An arginine on a loop of an Acidobacteriaceae acyl-CoA thioesterase marked one side of this binding site, beside a long strand running to the end of the target chain. The binder was a 94-residue minibinder. All structures and binding outcomes came from a computer model's assessment of predicted interfaces, and none was measured.

Target sequence: MQEILNRLLQQDDAMMPYGKTLGFRVESIGKGEAVVTLSCSTSLHNVFGYTHGGAIFSIADTAIGLAHLSSIEENHTATTVESNIHYLRPALAGGLRASAHVVKQGRTLSFYECDITDEDGRIIARVSATMMTLEADRSRGRSEIYKAEELVVA

Starting binder sequence: GSIKIKSWEDLKKFLHDSFKKLGIDLKLNLYAIKDYDEDDDDEDNPKERYDIYVKSLNGKKFSKKDKKKIEKLIKKIEKKLKKQGIDADIDLIN

Structure prediction before any mutation:
Amino acid sequence: MQEILNRLLQQDDAMMPYGKTLGFRVESIGKGEAVVTLSCSTSLHNVFGYTHGGAIFSIADTAIGLAHLSSIEENHTATTVESNIHYLRPALAGGLRASAHVVKQGRTLSFYECDITDEDGRIIARVSATMMTLEADRSRGRSEIYKAEELVVA
Amino acid sequence: GSIKIKSWEDLKKFLHDSFKKLGIDLKLNLYAIKDYDEDDDDEDNPKERYDIYVKSLNGKKFSKKDKKKIEKLIKKIEKKLKKQGIDADIDLIN
């Protein structure tokens, strides 16, 4: 795992081909934190000429995934259980920056937040996500979530 | 009071009723997890465990007083569930 993260920081596109497809870069990966940047290009525009919401989500999703991978053991991998995004401001030309950090690391599930900002520091979107830690070697066992529920106590 | 937990529905009711007694608005995210053994045996009897997360209902952080009440209750609930052979981990997200 650490070798993969190091190669991403060296901008090795082979480690994450989706990053090459969208043109985003991994700026930093720390203990439970990561930063991903994107230069807004015309290939990423929606029909109104703003950066597509899917691209904005993609850099946040990537930053959260890398933040989580940087905080788990080498013999584990991760998957996203749930993500929620609030689009607060249209993304114009220039760069976007997704800054992810761990909010709580539980036994199996961990919670992350990510702000996406423009070059002026304005918040474009906010993402919260739940990440599940999995055994990377399926020969050592498997885990699955088979029921999930939210209970309101008011 | 000791409640015998035999089902997912029993667990949900027990957790809801237990936290309701605090009088603190909150929500619980409950996950049931199956762990499969990779022994050579053809085993269809996975180990079951539960992860539970306590969050504020309105997105605001809990007060220090409420946080302490929640954490104390979490420890009591985990102990009760363990006595019944139920592997549950409960975490406060604040």

In the starting model, the binder's first strand paired with the target's terminal strand from Arg142 to Val153, with its first helix alongside. Its second and third strands faced the target's Lys104, Arg107 and Phe111. Each variant carried one binder change, made on the running best and compared with it.

## D51N in the second strand

The binder's Asp51 formed a salt bridge with the target's Arg107 and a hydrogen bond with Thr108. Against the starting design, D51N had the advantage in predicted binding and became the running best. Asn51 gave up both interactions and packed on the target's Leu109, while the binder's Tyr31 gained a hydrogen bond to Glu82. A neutral side chain may have settled beside the leucine more easily than a charged one.

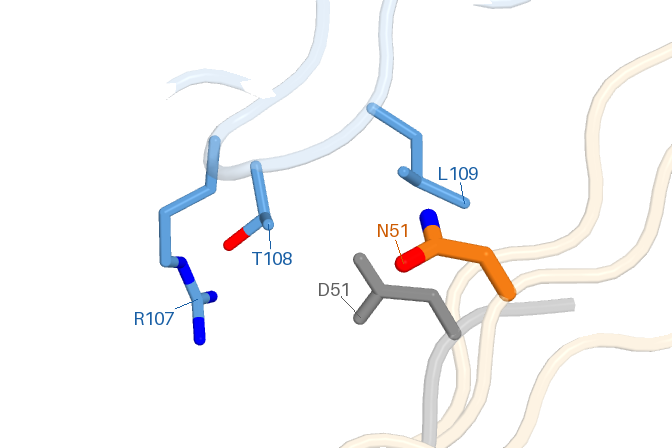
D51N near the target's Arg107, Thr108 and Leu109, with the old side chain gray, the new one orange and target residues blue. The close-ups each come from a single predicted structure, whose polar contacts are dashed; the description keeps to bonds found in a majority of the models.

## L57F in a loop

The binder's Leu57 rested against the target's Val152. The predicted outcome of L57F for target engagement was a loss. Phe57 lay on Glu150 instead, and the binder's Asp87 lost its salt bridge to Arg107. The rigid ring probably fitted poorly beside the valine, with effects that spread across the interface.

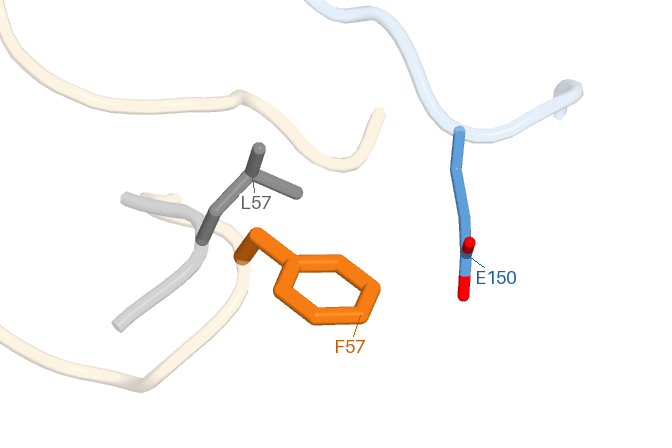
L57F and the target's Glu150, with the old binder overlaid on the new pose.

## L28F in the first strand

The binder's Leu28 paired its backbone with the target's Leu151 and packed against Val153. When L28F was introduced, the modelled complex was weaker. Phe28 both paired with and packed on Glu150, suggesting that the extra bulk had pushed the strands out of register.

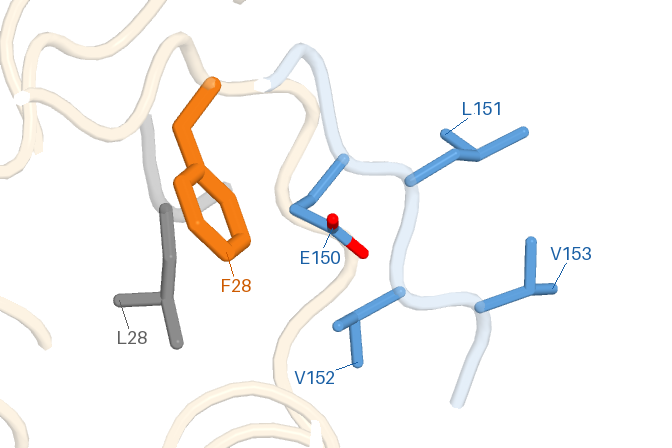
L28F beside target residues Glu150 to Val153.

## L26Q in the first strand

The binder's Leu26 held the target's Val153 through both backbone hydrogen bonding and side-chain packing. L26Q appeared strongly detrimental to predicted binding. Gln26 found no stable partner, the binder shifted, and even its distant Tyr36 lost its pairing with Arg142. A polar amide presumably could not replace leucine as a hydrophobic anchor for this end of the strand.

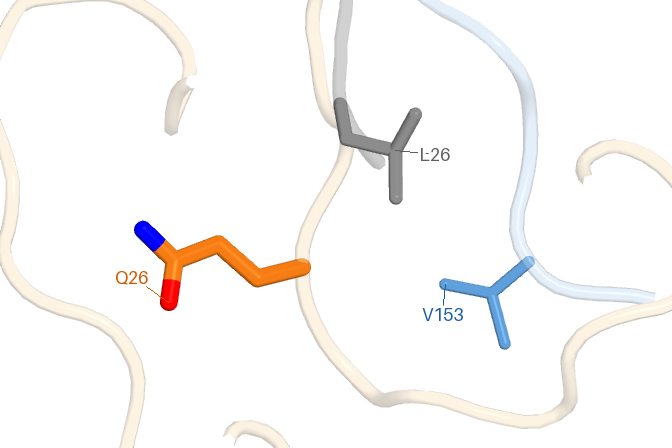
L26Q and the target's Val153, with the old binder overlaid on the new pose.

## H16E in the first helix

The binder's His16 only grazed the target's Leu151, Val152 and Val153. Given H16E, the variant was expected to fall far short of the running best in binding. The model could not place it with confidence, so no contacts explained the result. A carboxylate may have been costly so near these nonpolar residues.

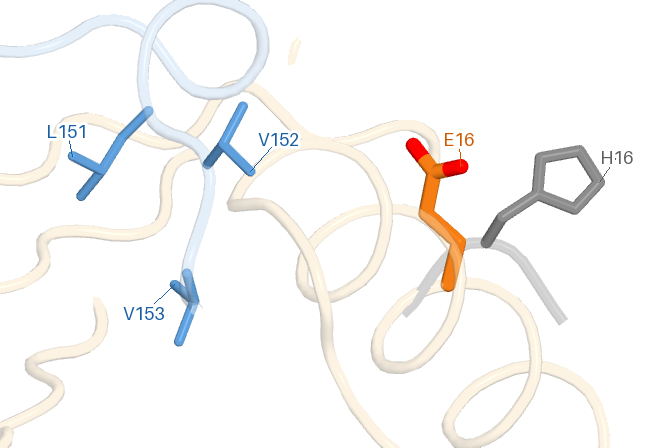
H16E near the target's Leu151, Val152 and Val153.

## L28D in the first strand

L28D put an acid in place of the binder leucine that paired with the target's Leu151 and touched Val153. In predicted binding, the advantage went to the running best. Asp28 made no lasting contact, and the binder moved, losing the pairing of its Tyr36 with Arg142. Together with L28F, this suggested a need for a hydrophobic side chain of moderate size.

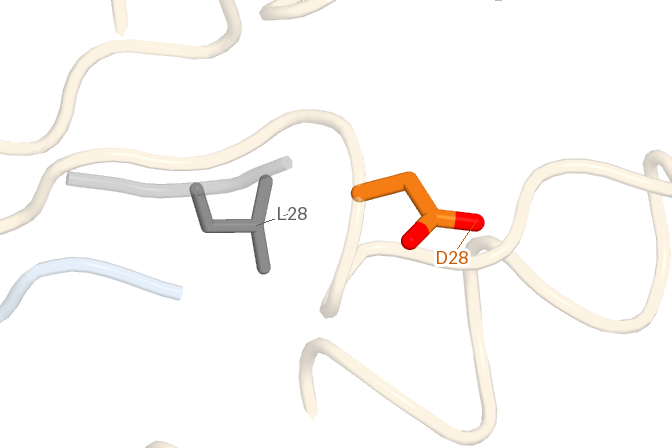
L28D, with the old binder overlaid on the new pose and no target residue close enough to draw.

## K12D in the first helix

The binder's Lys12 packed on the target's Glu149 and Leu151 and formed a salt bridge with the glutamate. K12D left predicted engagement essentially unchanged, and the lysine was kept. Asp12 put a like charge near Glu149, while the binder's Trp8 gained packing on that residue. The new packing may have compensated, or the salt bridge may have contributed little.

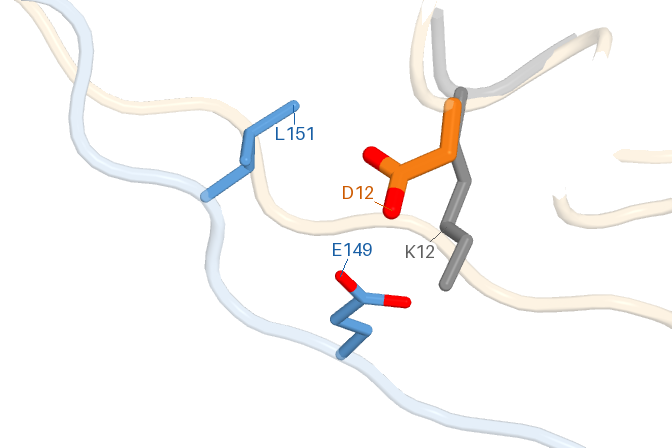
K12D with the target's Glu149 and Leu151.

## A32G in the first strand

The binder's Ala32 made backbone hydrogen bonds with the target's Tyr146 and Lys147 and packed against both. With A32G, the predicted complex was tighter, and the change was carried forward. Gly32 kept the hydrogen bonds without the packing. Losing the methyl group may have relieved crowding or let the backbone follow the target more comfortably, although no new contact confirmed this.

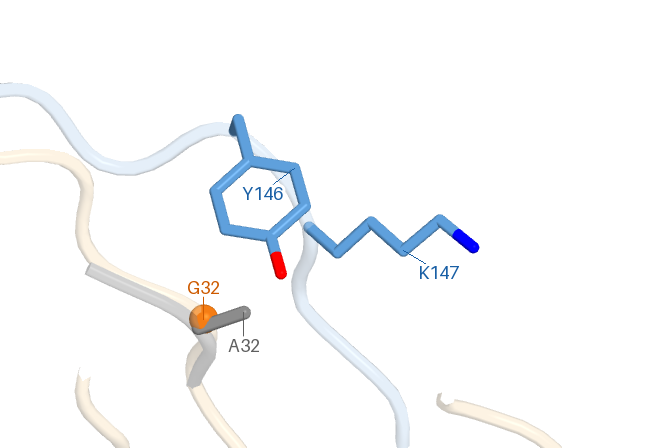
A32G with the target's Tyr146 and Lys147.

## F19L in the first helix

The binder's Phe19 made only marginal contact with the target's Val153. F19L appeared severely detrimental to modelled binding, and no reliable placement emerged. So slight a contact did not account for the loss; the ring may instead have supported the binder's own packing beside the site.

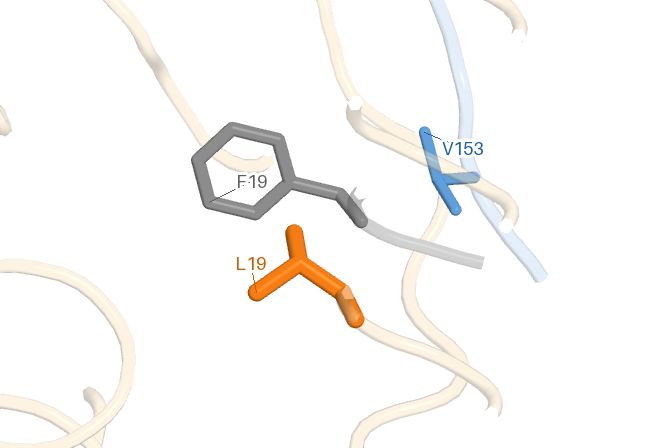
F19L and the target's Val153, with the variant overlaid on the earlier design's pose.

## N51H in the second strand

The binder's Asn51 lay against the target's Leu109. Given N51H, the variant was expected to bind about as well as the running best, which stayed in place. His51 packed on the same leucine, consistent with a position that preferred a largely uncharged side chain without demanding a particular shape.

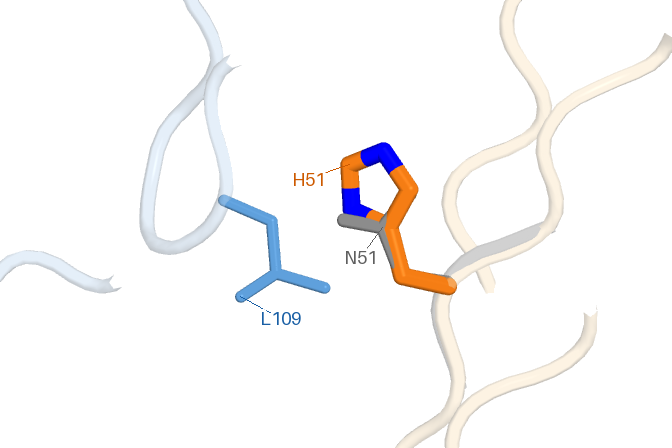
N51H beside the target's Leu109.

## F19W in the first helix

F19W enlarged the binder ring that brushed the target's Val153. The running best held the advantage in predicted binding. Trp19 packed on Val153, but the binder's Leu28 no longer did, so the indole seemed to displace an existing contact. With leucine faring worse still, phenylalanine was apparently the best fit of those tried.

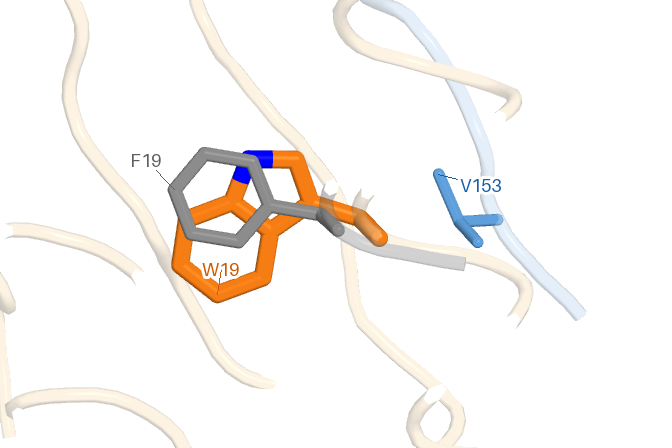
F19W beside the target's Val153.

## I33K in the first strand

The binder's Ile33 packed on the target's Thr108. The computed outcome of I33K for engagement was a large loss. Lys33 kept that packing and added a hydrogen bond to Thr108, but the binder's Tyr53 lost its hold on Ser110 and Phe111. The added bond probably could not pay for placing a charge between the target's loop and its terminal strand.

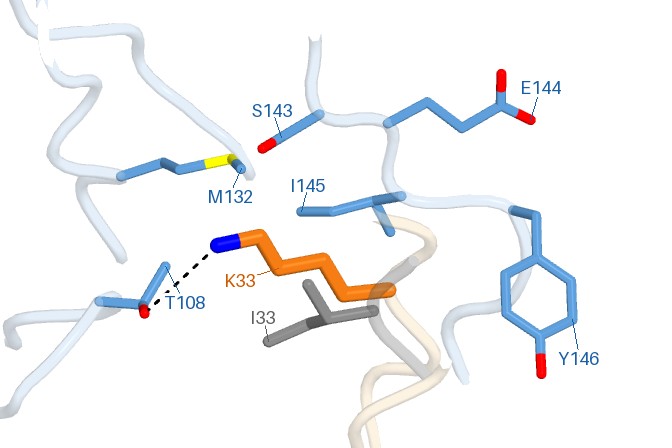
I33K among the target's Thr108, Met132 and Ser143 to Tyr146.

## D87N in a loop

The binder's Asp87 formed a salt bridge with the target's Arg107. When D87N was introduced, the predicted complex was weaker. Asn87 had no consistent contact, and the binder's nearby Asp89 also lost its bridge to the arginine. Here, unlike at position 51, the negative charge seemed to matter.

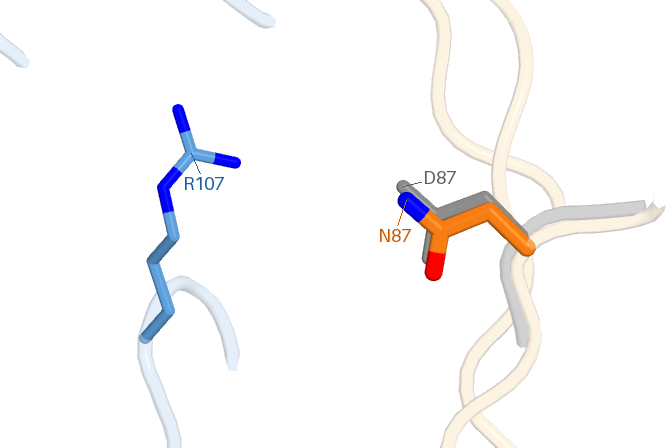
D87N with the target's Arg107.

## Y53F in the second strand

The binder's Tyr53 hydrogen-bonded to the backbone of the target's Ser110 and packed on Phe111. Y53F appeared beneficial to predicted binding and joined the running best. Phe53 lost the hydrogen bond but packed against Leu109, Ser110, Phe111 and Thr130. Without its hydroxyl, the ring could probably sit more fully on this largely nonpolar patch.

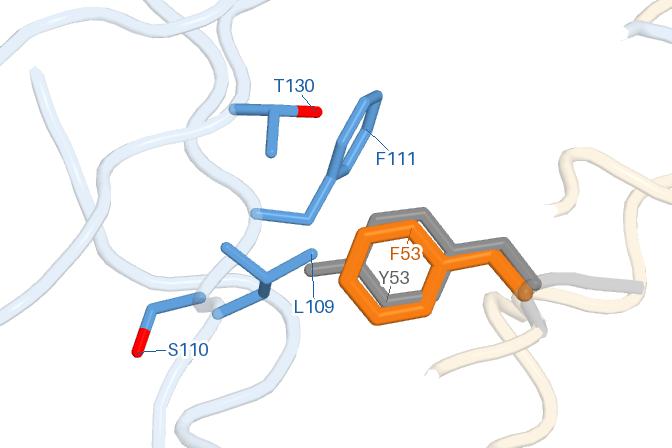
Y53F with the target's Leu109, Ser110, Phe111 and Thr130.

## L30V in the first strand

The binder's Leu30 paired with the backbone of the target's Glu149 and packed on Leu151. Given L30V, the variant was expected to roughly equal the running best in binding, and it was not adopted. Val30 preserved both interactions, suggesting that a smaller aliphatic group sufficed.

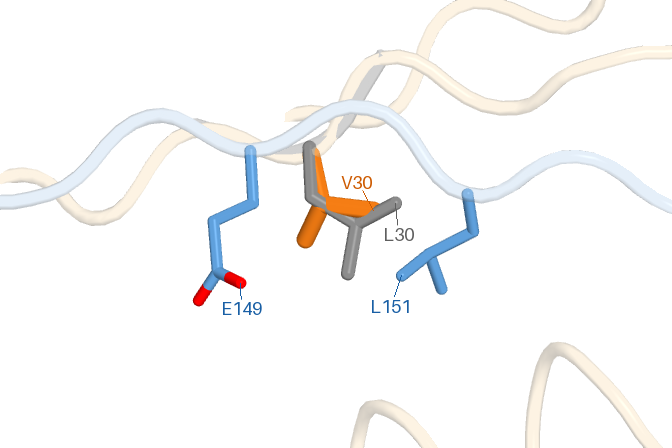
L30V with the target's Glu149 and Leu151.

## L57K in a loop

L57K replaced the binder leucine lying on the target's Val152. Predicted binding was effectively a tie, so leucine remained. Lys57 still packed on Val152, although the binder's Lys20 and Asp25 lost their contacts with the end of the target chain. Lysine's flexible hydrocarbon stem may have imitated leucine where the phenylalanine ring could not.

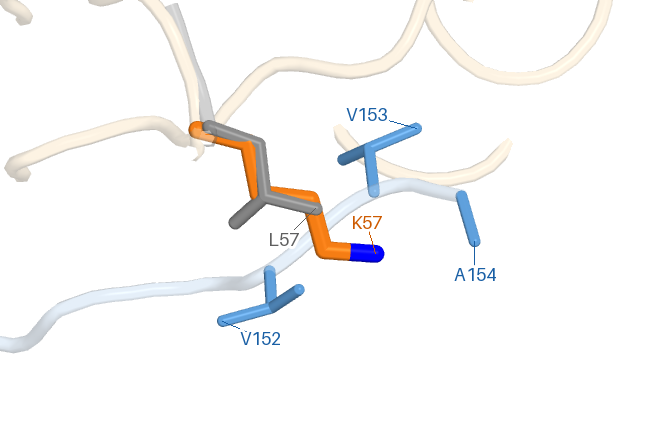
L57K near the target's Val152, Val153 and Ala154.

## D35T in the first strand

The binder's Asp35 hydrogen-bonded to the target's Ser143. The predicted outcome of D35T for engagement was a loss. Thr35 retained the bond, so the contacts offered no clear explanation.

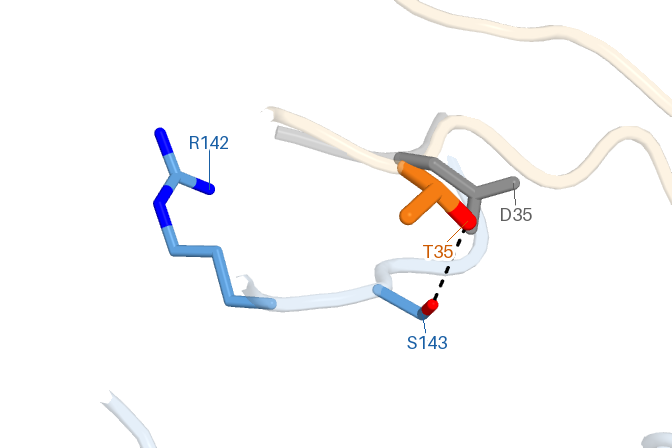
D35T with the target's Arg142 and Ser143.

## The resulting design

The overall best was D51N/A32G/Y53F, which had a confidently modelled interface and was predicted to bind far better than the starting design.

Final binder sequence: GSIKIKSWEDLKKFLHDSFKKLGIDLKLNLYGIKDYDEDDDDEDNPKERYNIFVKSLNGKKFSKKDKKKIEKLIKKIEKKLKKQGIDADIDLIN

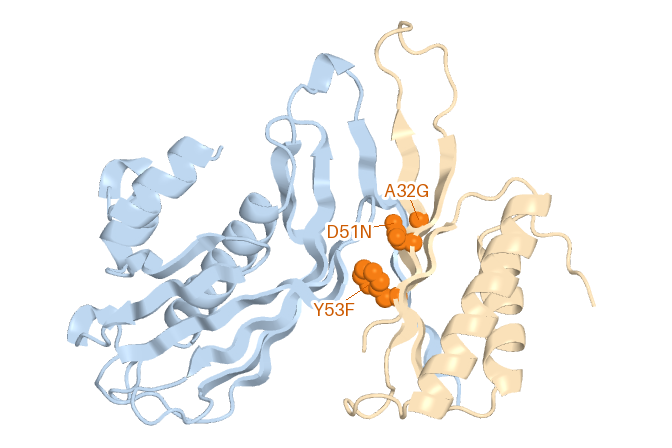
The final complex, with the target pale blue, the binder pale orange and the changed side chains as orange spheres.

The predictions favored a binder strand paired in register with the target from Arg142 to Val153. At the Val153 end, they favored leucines at binder positions 26 and 28, with Phe19 and His16 nearby. Further along, they preferred glycine at 32 opposite Tyr146 and Lys147, isoleucine at 33 against Thr108, and aspartate at 35. The target's Leu109 and Phe111 patch was best served by phenylalanine at binder position 53 and an uncharged residue at 51, and Arg107 by an acid at 87.

Binder positions 12, 30 and 57 tolerated some variation. The models disfavored polar or charged replacements at 16, 26, 28 and 33, aromatic bulk at 28 and 57, and either a smaller or a larger residue at 19. On this target, a good fit against nonpolar surfaces often appeared to count for more than an extra side-chain hydrogen bond.